# Tuning a minibinder against N-acetylglutamate synthase

The target is a bacterial N-acetylglutamate synthase.

Target sequence: MVHYDGKQFVAKENSENGEVSSATVFQYKQEGRILTGTYSGGEILTGTLIGLVDDQGHLRFRYNHVNVDYEIRGGECYSIPEQLADGRIRLHEKWKWNDDSRSEGTSIVEEILR

Starting binder: QIKEEDVTPEDRALVEGAIREGVEAVFAELAADEGATSDTSFDLFNDLLAEMTAEYGDKASVSGIFSAVEAIRKELQ

Co-folded model of the target and the binder:
């Protein structure tokens, strides 16, 4: 099973209505089926996420962050892992803002090997 | 990643057909649900993605399934 504890990810693609960019780095931790993480960079000053990892390594989590305009924004994300030929994980993500816009987007994040 | 060598035209048609049926079913469920919200739609399409990747992961890539669900959803919405 895919295990996320101690992994770092960087955004490769994101919809235009998102705030995560290629400068944003995610730090994931996992205990059992519980996923937690932090992220920052680009337009994001600080962010946290919490959610679940299923038997296939899919992620379902809620995220929230403070952006460079000091606005608090958050939403939900569903991520599907793809193992790359070099062993890194790529996550295909569907996300939705939970604010008044309720807009959705997609993103791709890829593992950074330390 | 070389999808063409790993995916026959028959397998591609099978997976795309299954995805189309799944998307149609999600929209039918949403139309019948008086209490449906954007959260309902988001959850149902996430469940469809999970189902398609579990069932057809040996016939199509995650990237292909993800892209096909999104494309068909936009076509039919």
């Amino acid at each position: 099973m895919v295990h996320y504890d101690g992994k770092q990810f960087v955004a490769k693609e994101n919809s235009e209505n998102g705030e995560v960019s290629s400068a944003t780095v995610f730090q994931y931790k996992q205990e059992g089926r519980i996923l937690t993480g932090t992220y920052s960079g680009g337009e994001i000053l600080t962010g946290t996420l919490i959610g679940l990892v299923d038997d296939q390594g899919h992620l379902r989590f809620r995220y929230n962050h403070v952006n460079v305009d000091y606005e608090i924004r958050g939403g939900e994300c569903y991520s599907i892992p793809e193992q790359l030929a070099d062993g890194r994980i790529r996550l295909h993500e569907k996300w939705k803002w939970n604010d008044d816009s309720r807009s959705e987007g997609t993103s791709i994040v890829e593992e950074i090997l330390r | 990643q070389i999808k063409e060598e790993d995916v026959t035209p028959e397998d591609r048609a099978l997976v795309e057909g299954a995805i189309r049926e799944g998307v149609e079913a999600v929209f039918a469920e949403l139309a019948a649900d008086e209490g449906a919200t954007s959260d309902t739609s988001f959850d149902l399409f996430n469940d469809l993605l999970a189902e398609m990747t579990a069932e057809y992961g040996d016939k199509a890539s995650v990237s292909g399934i993800f892209s096909a669900v999104e494309a068909i959803r936009k076509e039919l919405q």

Every structure and outcome below is a computed prediction, and none has been checked by experiment.

## Trial 1: Asn46→Ile and Phe66→His

The starting binder is the first incumbent, meaning the best design so far. Its Asn46, on helix 2, rests against target Tyr78, while its Phe66, on helix 3, covers target His92, Glu93, Lys94 and Thr106. Do Asn46→Ile and Phe66→His strengthen its hold on the target?

Result: No, predicted binding gets much weaker, and no reliable bound arrangement emerges. Losing a polar amide or making the ring smaller and more polar could each be responsible.

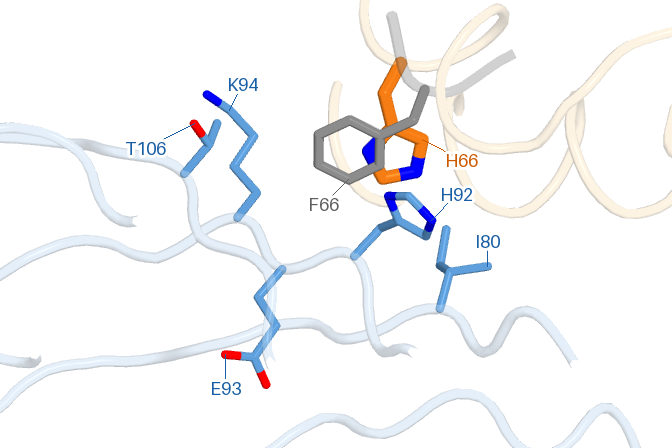
Phe66→His, with the old side chain gray, the new one orange, and target Ile80, His92, Glu93, Lys94 and Thr106 blue. Only one of the repeated predictions is pictured each time, with dashes for its possible hydrogen bonds; the text goes by what most predictions agree on, which may be fewer bonds.

## Trial 2: Ala50→Val

Binder Ala50, on helix 2, only grazes target Gln56, His58, Arg60 and Tyr78. Is Ala50→Val an improvement or a regression?

Result: A large predicted regression, with the binder's placement now uncertain. Valine's branched side chain may be too bulky here, and it also suits a helix less well than alanine does.

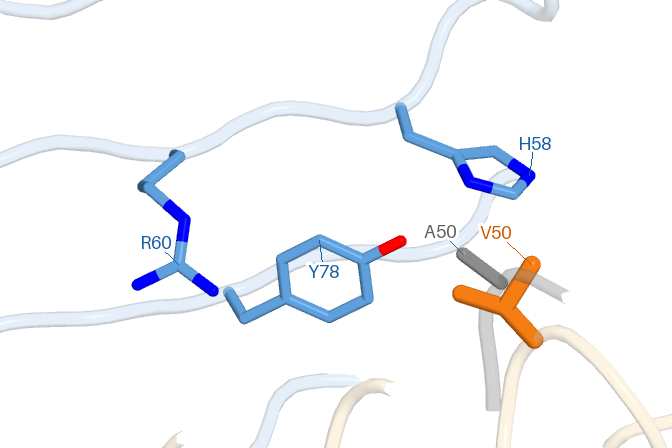
Ala50→Val beside target His58, Arg60 and Tyr78.

## Trial 3: Thr53→Met

One turn further along helix 2, binder Thr53 leans on target Ile80. Is Thr53→Met an improvement over the incumbent?

Result: Yes, predicted binding improves, and this variant becomes the incumbent. Met53 keeps the contact with target Ile80 and also reaches His58. Its longer, flexible, nonpolar side chain probably covers these strand residues better than threonine can.

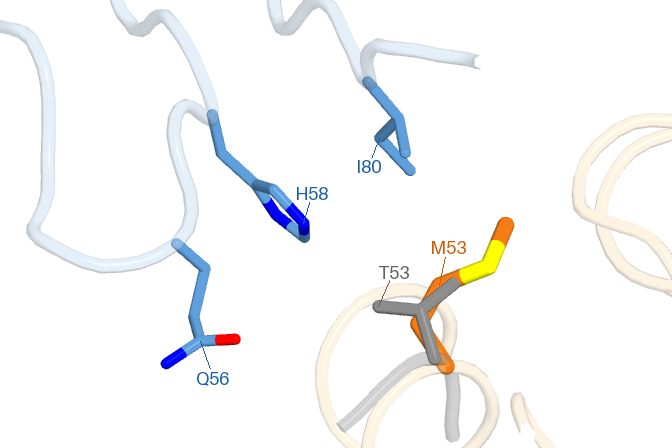
Thr53→Met beside target Gln56, His58 and Ile80.

## Trial 4: Asp58→Gly and Glu70→Met

Binder Asp58 lies in a loop with no lasting target contact. On helix 3, Glu70 forms a salt bridge with target Lys94 and touches Thr106. Do Asp58→Gly and Glu70→Met tighten the binder's hold?

Result: Yes, modelled binding strengthens, and both substitutions are carried forward. Met70 lies against target Lys94 and Thr106. Lys94 also gains hydrogen bonds to binder Asn46 and the backbone of binder Phe42. Elsewhere, binder Phe66 reaches target Ile80, while binder Asp39 loses a salt bridge to target Arg102.

Removing the glutamate may free the lysine's charged tip for other partners while methionine shelters its hydrocarbon stem. Glycine could also ease the loop's turn, so neither substitution gets sole credit.

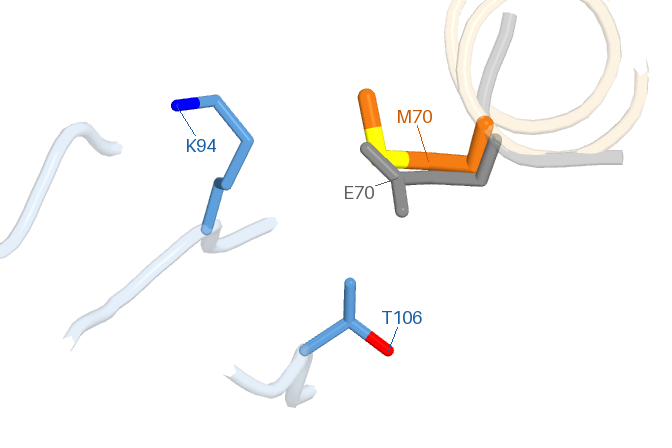
Glu70→Met beside target Lys94 and Thr106.

## Trial 5: Asp47→Glu

Binder Asp47, on helix 2, makes a salt bridge with target Arg60. Is Asp47→Glu, which puts the same charge on a longer side chain, an improvement or a regression?

Result: Neither; it is predicted to perform on par, and the incumbent stays. Glu47 finds no steady partner on the target, suggesting that the bridge contributes little, as is common for ion pairs exposed to water.

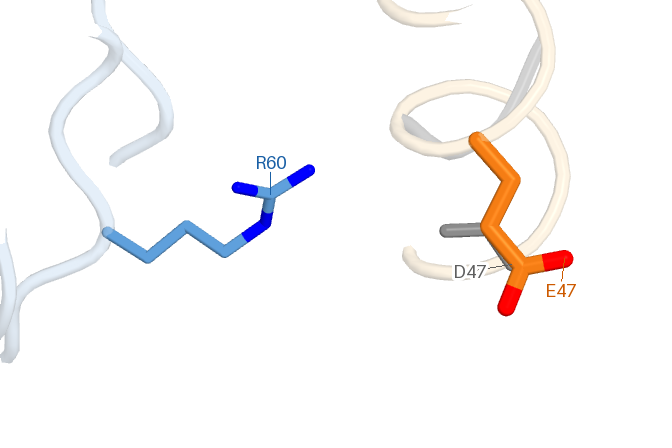
Asp47→Glu with target Arg60.

## Trial 6: Glu24→Lys and Ser41→Leu

Neither Glu24 on the binder's helix 1 nor Ser41 on its helix 2 consistently touches the target. Do Glu24→Lys and Ser41→Leu improve on the incumbent?

Result: No, they are a large step backward in predicted binding, and the complex cannot be modelled with confidence. Target contacts do not explain this. The reversed charge or the bulkier leucine might disturb the binder's own fold.

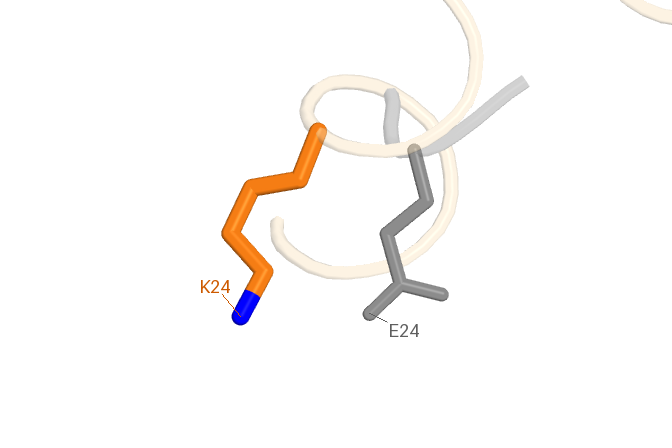
Glu24→Lys, laid onto the earlier design's pose, with no target residue close enough to draw.

## Trial 7: Met53→Ile

Binder Met53 spans target His58 and Ile80. Does Met53→Ile strengthen binding?

Result: No, computed binding gets far weaker, with no dependable docking position. Isoleucine is nonpolar too, but like the original threonine it is shorter and branches next to the backbone. Reach and flexibility therefore seem to matter here.

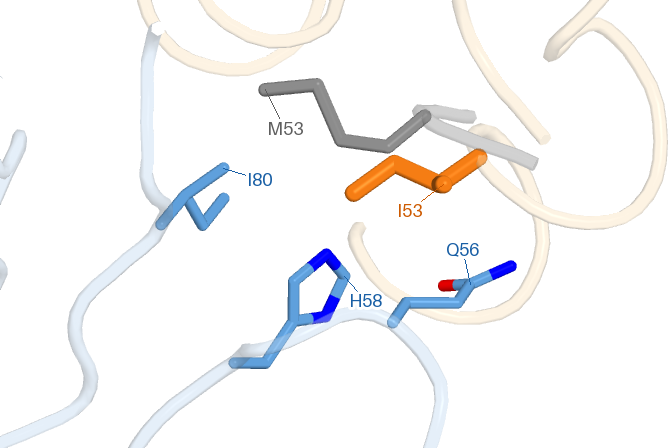
Met53→Ile beside target Gln56, His58 and Ile80.

## Trial 8: Asp11→Asn

Binder Asp11 sits on helix 1 without a regular target partner. Is removing its charge through Asp11→Asn an improvement or a regression?

Result: Neither; predicted binding is about the same, so Asp11 stays. Asn11 does not engage the target either. The salt bridge from binder Asp47 to target Arg60 disappears, again suggesting that it is dispensable.

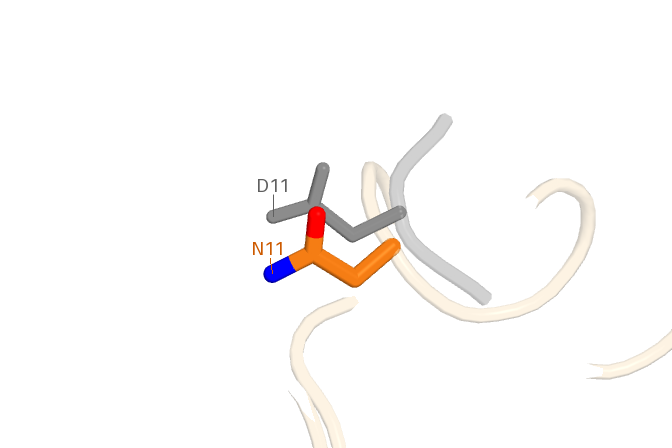
Asp11→Asn, with no target residue near enough to show.

## Trial 9: Phe45→Met and Arg73→Lys

Binder Phe45, on helix 2, just brushes target Lys94. Binder Arg73, on helix 3, forms a salt bridge with target Glu104 but lies near the like charge of Lys94. Do Phe45→Met and Arg73→Lys improve on the incumbent?

Result: No, the variant is predicted to be on par, and neither substitution is kept. Binder Lys73 preserves the bridge and loses the close approach to target Lys94, while binder Met45 remains marginal. Both replacements seem to do much the same job as the originals.

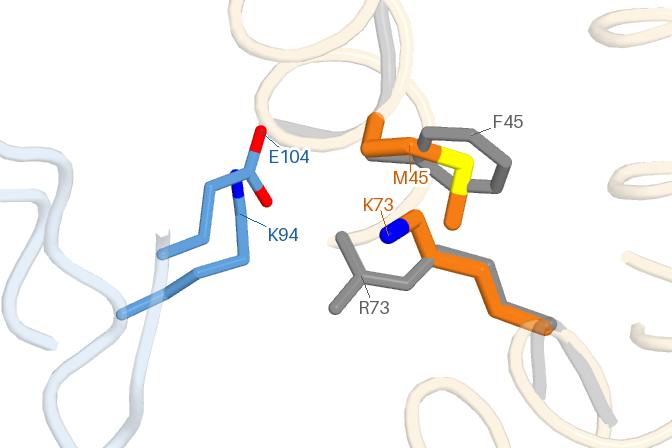
Arg73→Lys and Phe45→Met with target Lys94 and Glu104.

## Trial 10: Phe42→Ile

Binder Phe42, on helix 2, nestles among target Glu76, Lys94, Trp95, Lys96 and Glu104, and its backbone hydrogen-bonds to Lys94. Does Phe42→Ile give a firmer hold?

Result: No, predicted binding weakens sharply, and the binder has no convincing placement. A smaller, branched side chain probably cannot replace the broad, flat ring against this surface.

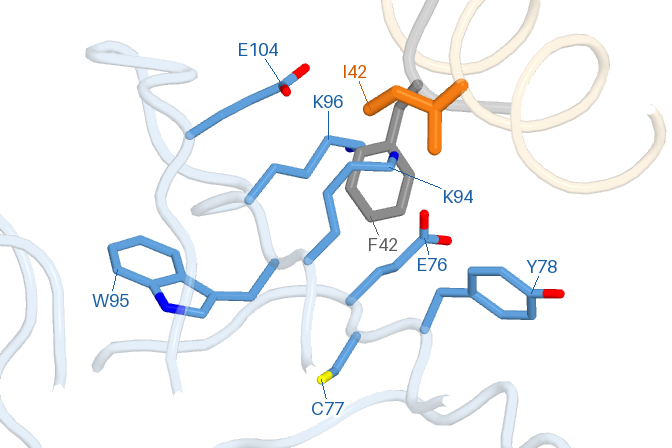
Phe42→Ile, laid onto the earlier design's pose, among target Glu76, Lys94, Trp95, Lys96 and Glu104.

## Trial 11: Phe42→Ala and Phe66→Tyr

Binder Phe42 occupies that same patch, while binder Phe66 contacts target Ile80, His92, Glu93, Lys94 and Thr106. Is Phe42→Ala with Phe66→Tyr an improvement or a regression?

Result: A large computed regression, leaving no trustworthy picture of the contacts. Given trial 10, removing the ring at binder position 42 is a plausible cause. The hydroxyl added at position 66 may also be hard to accommodate, but its effect cannot be separated.

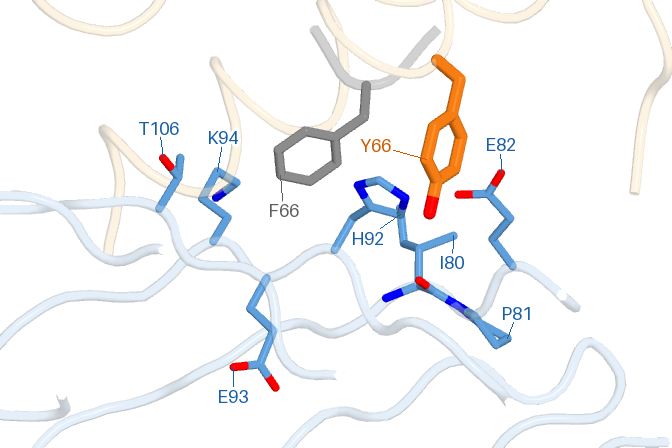
Phe66→Tyr, laid onto the earlier design's pose, near target Ile80, His92, Glu93, Lys94 and Thr106.

## Trial 12: Lys3→Pro and Asp47→Glu

Binder Lys3, in the N-terminal loop, has no persistent target contact, while binder Asp47 pairs with target Arg60. Is Lys3→Pro with Asp47→Glu an improvement over the incumbent?

Result: Yes, it is a predicted improvement, and both substitutions enter the incumbent. Neither new residue holds a target contact, and the salt bridge is gone, so their contacts do not explain the gain. Asp47→Glu alone is neutral in trial 5, which points to the proline, by itself or together with Glu47. It may help by stiffening the start of the chain.

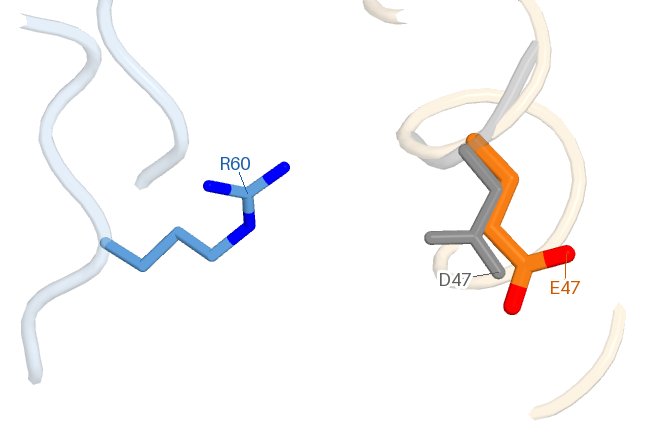
Asp47→Glu shown with target Arg60.

## Trial 13: Leu49→Phe

Binder Leu49, on helix 2, fits against target Tyr78, Ile80 and Lys94. Does Leu49→Phe strengthen the binder's grip?

Result: No, binding is expected to be much weaker. Phe49 touches the same residues, but other contacts shift. Binder Phe42 loses target Glu104, binder Val62 meets target Ile80, and binder Asp39 approaches the like charge of target Glu76. The larger ring may push the binder into a poorer fit.

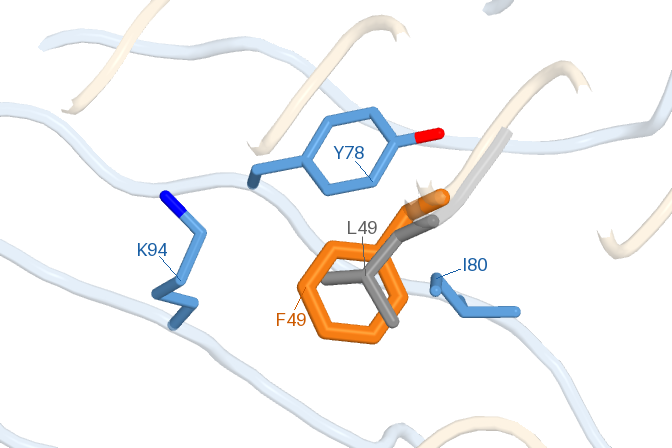
Leu49→Phe beside target Tyr78, Ile80 and Lys94.

## Trial 14: Asn46→Ala

Binder Asn46 rests on target Tyr78 and hydrogen-bonds to target Lys94. Is Asn46→Ala an improvement or a regression?

Result: A large regression in modelled binding. Ala46 still touches target Tyr78 but cannot make the hydrogen bond. Target Lys94 also loses its bond to the backbone of binder Phe42 and its contact with binder Leu49. Phe42 trades target Glu104 for Cys77 and Tyr78, and binder Asp39 nears the negatively charged target Glu76. The amide likely holds the lysine in place for its other partners, which may also bear on trial 1.

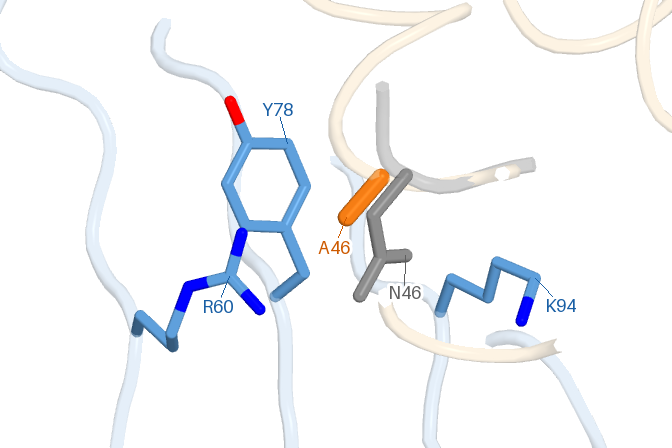
Asn46→Ala with target Arg60, Tyr78 and Lys94.

## Trial 15: Phe42→Tyr

The ring of binder Phe42 lies against target Glu76, Lys94, Trp95, Lys96 and Glu104. Does adding a hydroxyl through Phe42→Tyr improve on the incumbent?

Result: No, it is a predicted step backward, though a smaller one than isoleucine. Tyr42 keeps the existing contacts and adds hydrogen bonds to the backbone of target Glu76 and Lys94, so the contacts alone do not explain the decline. Stripping water from the hydroxyl may cost more than those bonds repay.

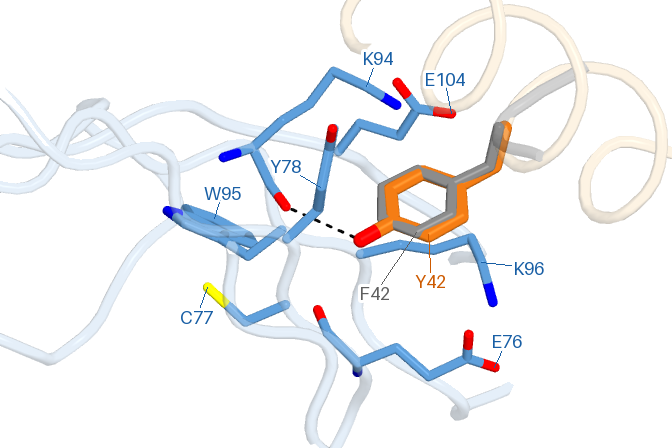
Phe42→Tyr among target Glu76, Lys94, Trp95, Lys96 and Glu104.

## Trial 16: Phe45→Tyr and Phe66→Val

Binder Phe45 only skims target Lys94, whereas binder Phe66 lies across target Ile80, His92, Glu93, Lys94 and Thr106. Do Phe45→Tyr and Phe66→Val strengthen binding?

Result: No, predicted binding falls steeply, and the bound geometry is unresolved. Valine is probably too small to cover the surface under Phe66, although the new hydroxyl at binder position 45 could share the blame.

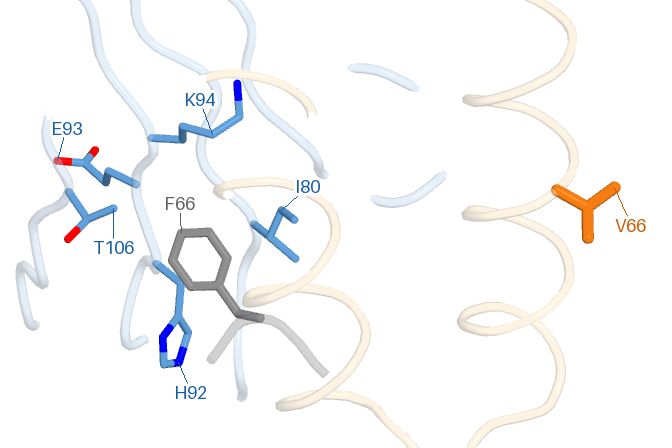
Phe66→Val, laid onto the earlier design's pose, near target Ile80, His92, Glu93, Lys94 and Thr106.

## Trial 17: Val26→Ile and Ala50→Gly

Binder Val26, on helix 1, makes no sustained target contact, and binder Ala50 lightly touches target His58, Arg60 and Tyr78. Is Val26→Ile with Ala50→Gly an improvement or a regression?

Result: A predicted regression, so the incumbent stands. Gly50 makes only glancing contact with target Gln56, His58 and Tyr78, a change that explains little. Glycine may loosen helix 2, or isoleucine may crowd the binder's own packing.

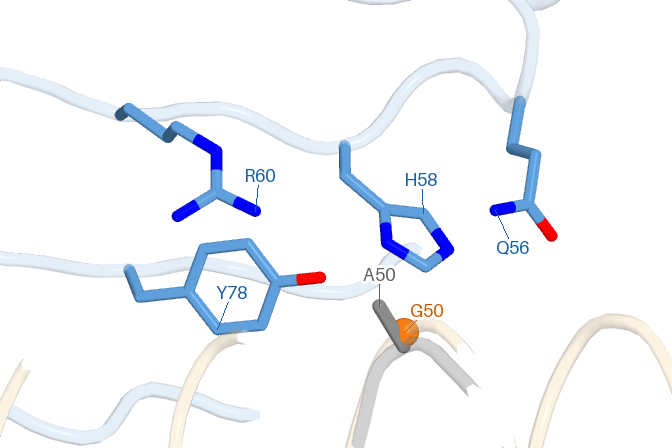
Ala50→Gly beside target Gln56, His58, Arg60 and Tyr78.

## What this target wants from a binder

The best design is the incumbent from trial 12, which is predicted to bind far better than the start. It carries Lys3→Pro, Asp47→Glu, Thr53→Met, Asp58→Gly and Glu70→Met.

Final binder: QIPEEDVTPEDRALVEGAIREGVEAVFAELAADEGATSDTSFDLFNELLAEMMAEYGGKASVSGIFSAVMAIRKELQ

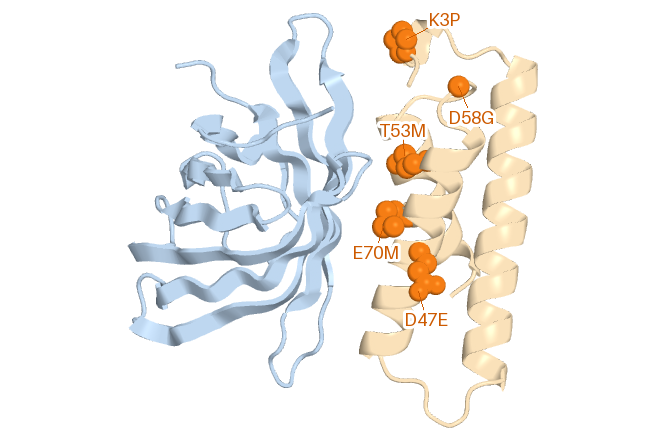
The final complex, with the target pale blue, the binder pale orange and side chains that differ from the start as orange spheres.

The predictions favor a binder that lays helices 2 and 3 across the target's strands and surrounds target Lys94. Binder Phe42, Leu49, Phe66 and Met70 supply nonpolar surface around that lysine, while Asn46 and the Phe42 backbone supply hydrogen bonds.

On the binder, the preferred side chains are a plain aromatic ring at 42, an amide at 46, leucine over phenylalanine at 49, and a long, flexible methionine at 53 that reaches target His58 and Ile80. Alanine fares best at binder position 50. Phe66, Met70 and the loop residues Pro3 and Gly58 also appear favorable, although their evidence comes from paired substitutions.

Around this core, binder Val62 touches target Glu82 and His92, and binder Gln1 meets target Glu82 and the backbone of Gln83. Binder Asp39 and Arg73 form salt bridges with target Lys96 and Glu104 respectively, while a bridge to target Arg60 seems optional.

The predictions argue against extra bulk at binder positions 49 and 50, branching next to the backbone at 42 and 53, a hydroxyl on the ring at 42, and loss of the amide at 46.